# Substitutions in a minibinder against 8-oxo-dGTP diphosphatase

The target was 8-oxo-dGTP diphosphatase from Thermoplasmata.

Target sequence: MLVTAGIILKEGKILIAKREEGKWEFPGGKVEDGEEIEECLKRELKEELNININIHINIVKPFIKVKQSDIELHAFLVLCNEKPVAKIHKELRWIDIDEIDRYDFMDADKKIVEELKKVKNELVVFKSSF

Starting minibinder: SEKEEEARRLREELRELIDKIQILILEMAVAARDPKEKEEYLRLIEEARGYLEEFRRVAERLKAITGQDLSGVFDYEAHEKLPEKFQ

Backbone model:
């Protein structure tokens, strides 16, 4: 089963989303039959957050692939300048990467968190918003 | 006024540079995960440094016209050290 997630960045902050059961995740979902991975991510982000992503501009190469049981998760670094809306999540939050250990993530997403911390220096170049 | 139009053009140019810099930062983060991608990482950081220098230059022009100080937007030294795995 192929699943995708978006690690959404805006000027040095990342978007995290709180599920109904209280754990945090990076938004995304299951790839449907006949659907490309990037198209799935675009669809899921529109459905869950009401944001529009241009596949050729806003979605960067897969950041990590996580294989767990019969699930293969592809997480992508994503840019968006639109304001997300919590259509299905209890809460959305823009955080600094330095704050990420304060949040209890879904198990698969914890692997994304660990890899993000390893590239913090590459991602943290903004000191303030424009 | 002529100054107001120039400031608007400079702000638009600065926004475009921010967009380019953000893309490169994400690409560098992907490349940094794989020791085999050192050459790609080096190309990306060189390109990002170029856009950061251009941002600084355009921001100085905007400051001269409007007094708006954008020197605090970027940490220009953030990428001066290579990851240890690439040294």

All structures and binding changes here came from a computational model, and none was measured.

## 1. p.Asp75Ile

Binder Asp75, in a loop, made a backbone-to-backbone hydrogen bond with target Val125 and lay against target Lys127. With isoleucine there, the variant scored below the parent sequence (the best design so far) and was dropped.

Ile75 kept both contacts. Elsewhere, binder Arg11 reached target Phe130, but binder Gln22 and Gly72 lost their hydrogen bonds to target Glu11 and Ser128. A small, negatively charged side chain may suit this loop, next to a lysine, better than a branched hydrocarbon.

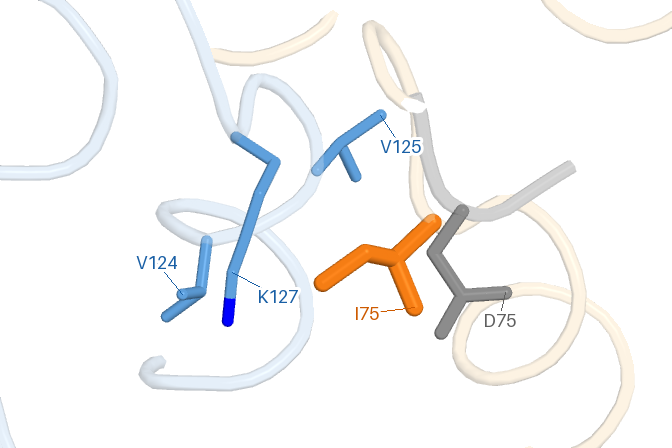
Close-up of p.Asp75Ile, with the old side chain in gray, the new one in orange, and target Val124, Val125 and Lys127 in blue. In every panel, a dashed line is a polar contact in that particular model; the description keeps to bonds found in a majority of the models.

## 2. p.Glu16Arg

Glu16, on the binder's first helix, had no persistent contact with the target. Reversing its charge was predicted to improve binding, and this variant became the parent sequence.

Arg16 had no lasting partner on the target either, so the contacts did not explain the gain. Longer-range electrostatics or an effect on the helix itself might have contributed.

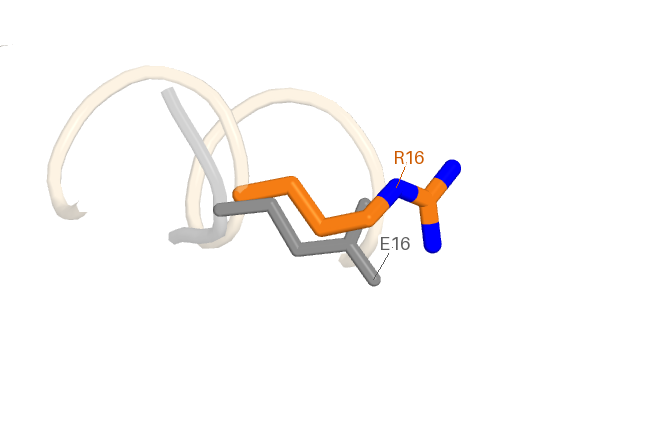
Close-up of p.Glu16Arg, with no target residue near enough to draw.

## 3. p.Asp75Val

Valine replaced binder Asp75, the loop residue touching target Val125 and Lys127. Predicted affinity was lower, and aspartate stayed.

Val75 preserved the local contacts, but nearby binder Val73 lost its backbone hydrogen bond with target Ser128, among other losses. Like isoleucine, valine is uncharged and branches close to the backbone, which may have disturbed how the loop lay along the target's C-terminal tail.

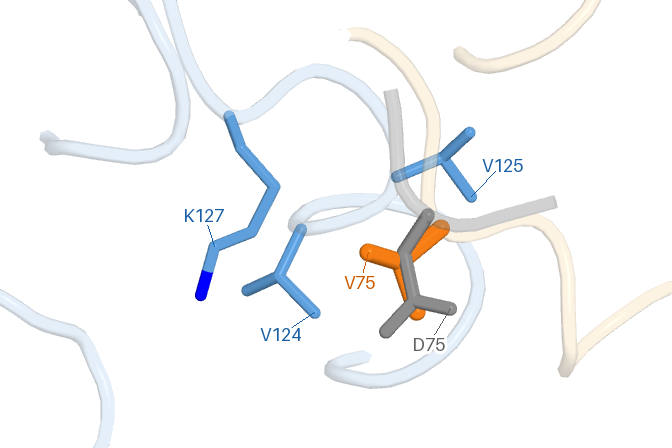
The p.Asp75Val site with target Val124, Val125 and Lys127.

## 4. p.Gly72Gln

Binder Gly72 hydrogen-bonded through its backbone to target Ser128. With glutamine at this loop position, the variant scored about level with the parent sequence and was not kept.

Gln72 only grazed target Lys127 and Ser128. Binder Val73 gained contact with target Phe130, while binder Leu82 left target Asn121 and Glu122. Such gains and losses may have cancelled out.

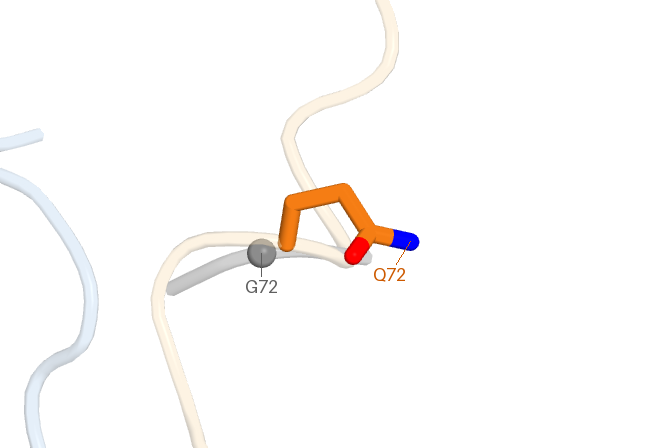
The p.Gly72Gln site, with no target residue close enough to show.

## 5. p.Gln22Glu

Gln22, on the binder's first helix, hydrogen-bonded to the backbone of target Glu11 and rested on target Leu79 and Phe126. Glutamate left predicted affinity essentially unchanged, so the parent sequence stood.

Glu22 kept the same partners in the model. The two side chains are nearly identical in shape, which suggested that fit mattered more than charge here.

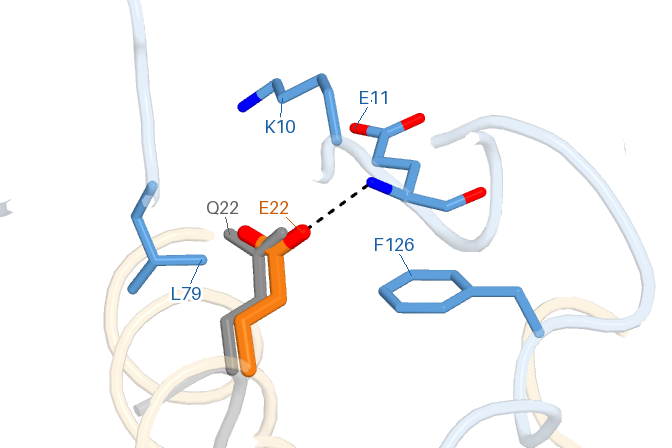
Close-up of p.Gln22Glu with target Lys10, Glu11, Leu79 and Phe126.

## 6. p.Ala29Phe

Ala29, further along the binder's first helix, nestled against target Val119 and Leu123. With phenylalanine in its place, the modelled interface deteriorated sharply, and the variant was discarded.

The ring reached target Leu9, Leu77, Glu122, Leu123 and Phe126, but binder Ile18 and Gln22 both lost contact with target Phe126. The extra bulk probably shifted the helix, so one residue gained partners at the expense of others.

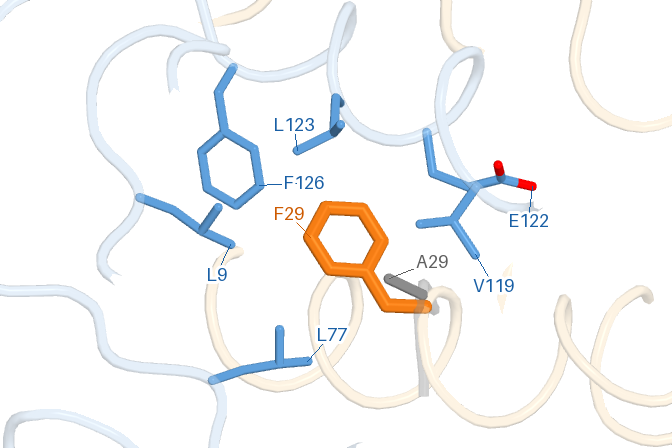
The p.Ala29Phe site among target Leu9, Leu77, Val119, Glu122, Leu123 and Phe126.

## 7. p.Leu70Asp

Leu70, in the binder's loop, leaned on the target's last residue, Phe130. The aspartate variant scored far below the parent sequence and was set aside.

Asp70 hardly reached the ring, and binder Arg15 lost its contact with it too. A carboxylate is costly to shield from water, so it likely disrupted the nonpolar surroundings of this phenylalanine.

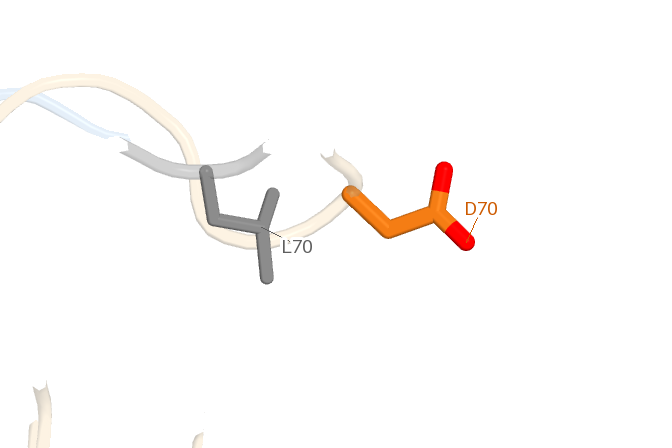
Close-up of p.Leu70Asp, with the old binder overlaid on the new pose and no target residue near enough to draw.

## 8. p.Asp75Glu

This substitution lengthened binder Asp75, beside target Val125 and Lys127, by one methylene while keeping its charge. By the model, the variant was much less likely to bind, and it was not adopted.

Glu75 held the same contacts, yet binder Gly72 and Val73 both lost their hydrogen bonds to target Ser128. Negative charge alone was evidently insufficient. Aspartate's short reach may have helped set the loop's shape.

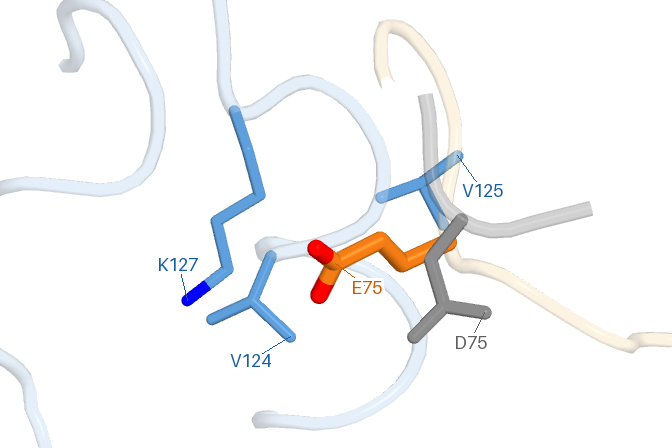
The p.Asp75Glu site beside target Val124, Val125 and Lys127.

## 9. p.Ala29Leu

Leucine took the place of binder Ala29, against target Val119 and Leu123. The substitution was predicted to impair binding, so alanine remained.

Leu29 added target Leu77 and Glu122 as partners, while binder Ile18 lost target Phe126 and binder Ile25 lost target Leu123. As with phenylalanine, crowding seemed to loosen packing along the helix, though at a smaller cost.

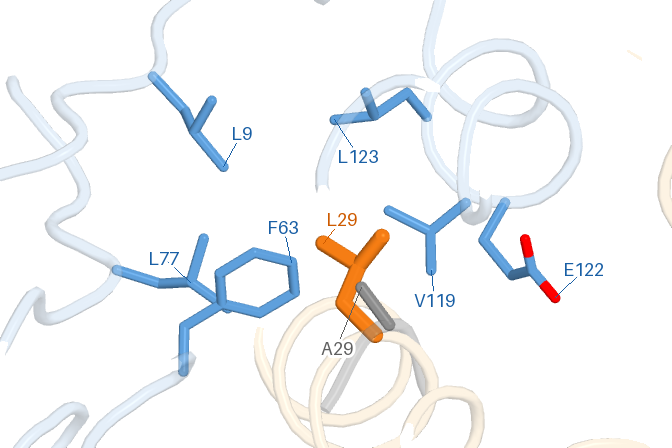
Close-up of p.Ala29Leu with target Leu9, Phe63, Leu77, Val119, Glu122 and Leu123.

## 10. p.Ala29Gly

Glycine removed the methyl group with which binder Ala29 touched target Val119 and Leu123. Predicted affinity was lower, and the parent sequence was retained.

Gly29 made only glancing contact with the surrounding target residues. It probably left a small cavity, and glycine also tends to destabilize helices. Together with the larger replacements, this pointed to a space about the size of alanine.

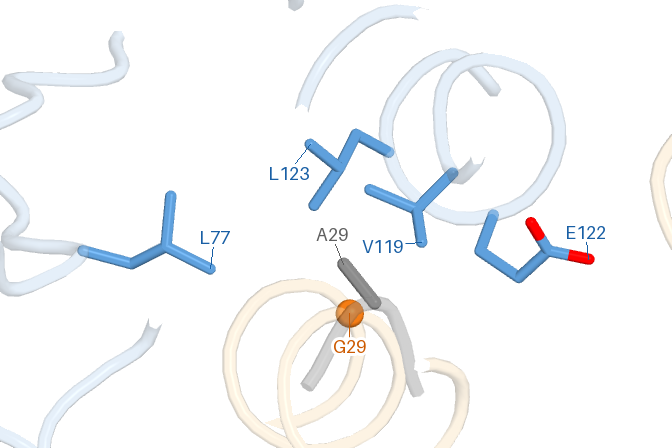
The p.Ala29Gly site with target Leu77, Val119, Glu122 and Leu123.

## 11. p.Arg33Ala

Arg33, on the binder's first helix, formed a salt bridge with target Glu115, hydrogen-bonded to the backbone of target Phe63, and lay against both of them and target Ile64. Trimmed to alanine, the variant scored far above the parent sequence and replaced it.

Ala33 touched only target Phe63, and binder Gln22 and Gly72 lost their hydrogen bonds to the target, so the contacts did not account for the gain. Perhaps confining and desolvating a long, charged side chain had cost more than its polar bonds returned.

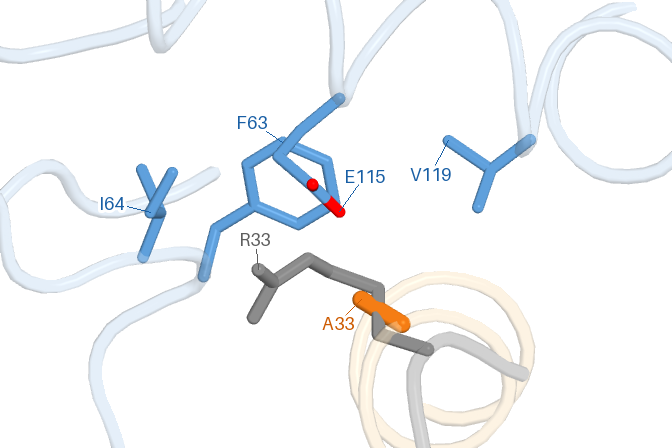
Close-up of p.Arg33Ala with target Phe63, Ile64, Glu115 and Val119.

## 12. p.His79Phe

His79, on the binder's third helix, rested against target Val125. The modelled interface improved with phenylalanine, which was carried forward alongside Arg16 and Ala33.

Phe79 touched the same valine, and no contacts changed elsewhere. A wholly nonpolar ring was probably a better match for valine's methyl groups than the polar imidazole.

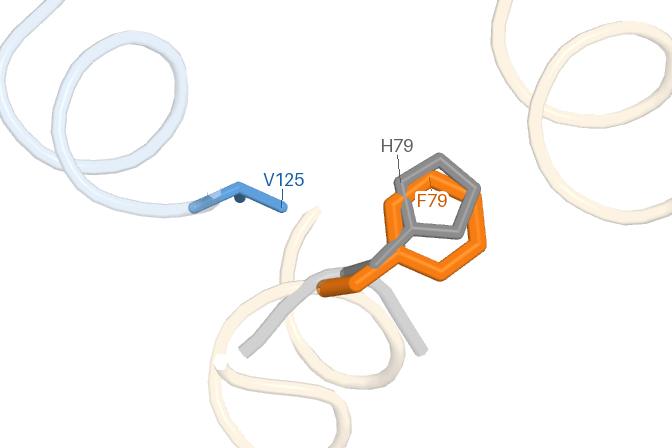
The p.His79Phe site next to target Val125.

## 13. p.Val73Ile

Binder loop residue Val73 touched target Phe126 and paired its backbone with those of target Lys127 and Ser128. Isoleucine, one carbon larger, made the design less likely to bind, by the model, and was not retained.

Ile73 kept these interactions and added packing against target Ser128, while binder Leu26 lost target Val78. The contacts gave no clear cause, although the site may have had little spare room.

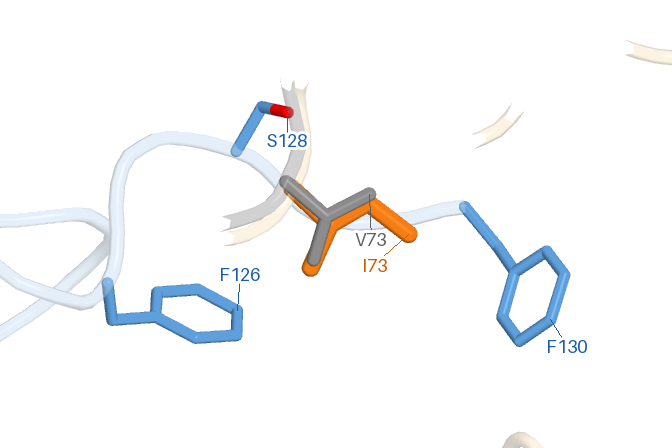
Close-up of p.Val73Ile with target Phe126, Ser128 and Phe130.

## 14. p.Asp75Pro

Proline was placed at binder position 75, where aspartate bonded to the backbone of target Val125 and touched target Lys127. Predicted affinity was far lower, and the variant was dropped.

Pro75 still touched target Val125, but the hydrogen bond and the lysine contact were gone. Binder Ile25 also lost target Leu123 and Val125. Proline lacks an amide hydrogen and restricts the backbone, either of which could have broken the pairing with the tail.

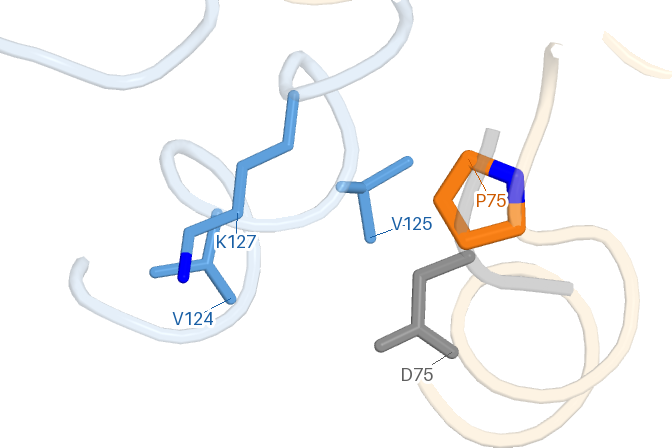
The p.Asp75Pro site with target Val124, Val125 and Lys127.

## 15. p.Ile25Met

From the binder's first helix, Ile25 spanned target Leu123, Val125 and Phe126. The methionine variant scored below the parent sequence, so isoleucine stayed.

Of those partners, Met25 kept only Val125, and binder Val73 lost its backbone bond with target Ser128. Methionine is also hydrophobic, but its slender, flexible chain apparently filled this site less well than a branched one.

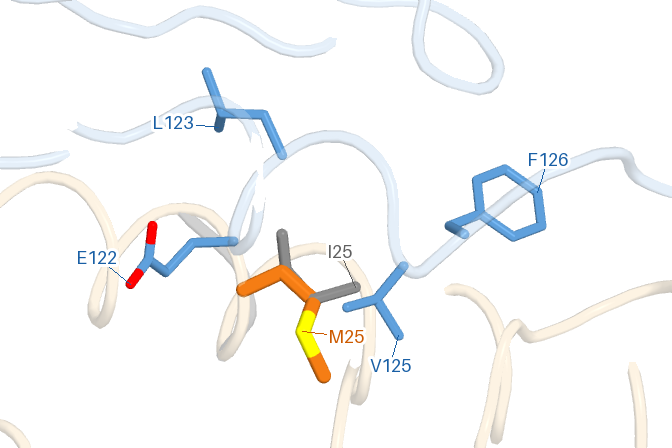
Close-up of p.Ile25Met with target Glu122, Leu123, Val125 and Phe126.

## 16. p.Phe74Tyr

Phe74, in the binder's loop, lay against target Val125 and Phe126. Adding a hydroxyl to its ring was predicted to impair binding, and the substitution was left out.

Tyr74 kept both partners, but binder Ile18 and Ile25 lost contact with target Phe126. The polar group may have been hard to accommodate in this hydrophobic cluster.

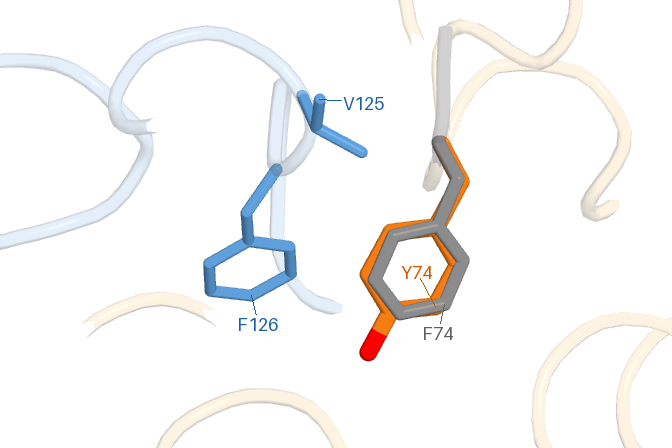
The p.Phe74Tyr site with target Val125 and Phe126.

## The final design and what the target wants

The best design combined p.Glu16Arg, p.Arg33Ala and p.His79Phe. It scored far above the starting sequence, and its interface was predicted with confidence.

Final sequence: SEKEEEARRLREELRRLIDKIQILILEMAVAAADPKEKEEYLRLIEEARGYLEEFRRVAERLKAITGQDLSGVFDYEAFEKLPEKFQ

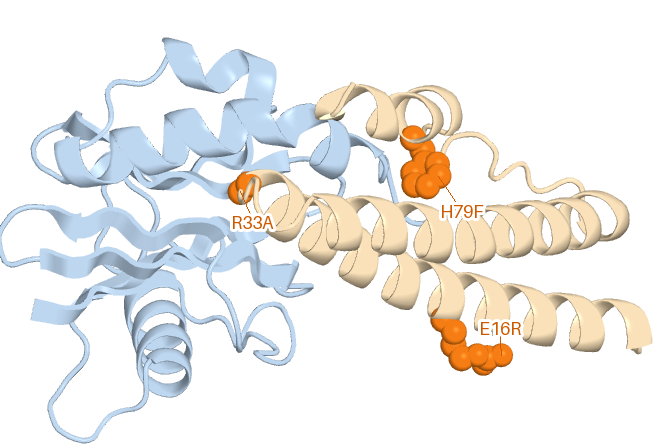
The whole final complex, with the target in pale blue, the binder in pale orange, and side chains that differ from the start as orange spheres.

The predictions favored a closely fitted, largely nonpolar surface around the target's C-terminal residues. Binder Ile18, Ile25, Val73 and Phe74 gathered around target Phe126, while binder Leu14, Ile18 and Leu70 met target Phe130. Binder Leu26 and Val30, which were never varied, extended the interface onto the target's strands.

Among the binder side chains tried, the model preferred isoleucine at 25, alanine at 29 and 33, leucine at 70, valine at 73, and phenylalanine at 74 and 79. It also favored backbone pairing of binder residues 73 and 75 with the target's tail, with aspartate at 75, and arginine at the noncontacting position 16. Glutamate at 22 and glutamine at 72 were tolerated without benefit.

The predictions argued against enlarging or removing the side chain at 29, introducing a carboxylate at 70 or a hydroxyl at 74, and replacing Asp75, especially with glutamate or proline. Extra contacts were a poor guide: Phe29 touched more of the target and scored far below its parent sequence, whereas Ala33 gave up a salt bridge and scored far above its own.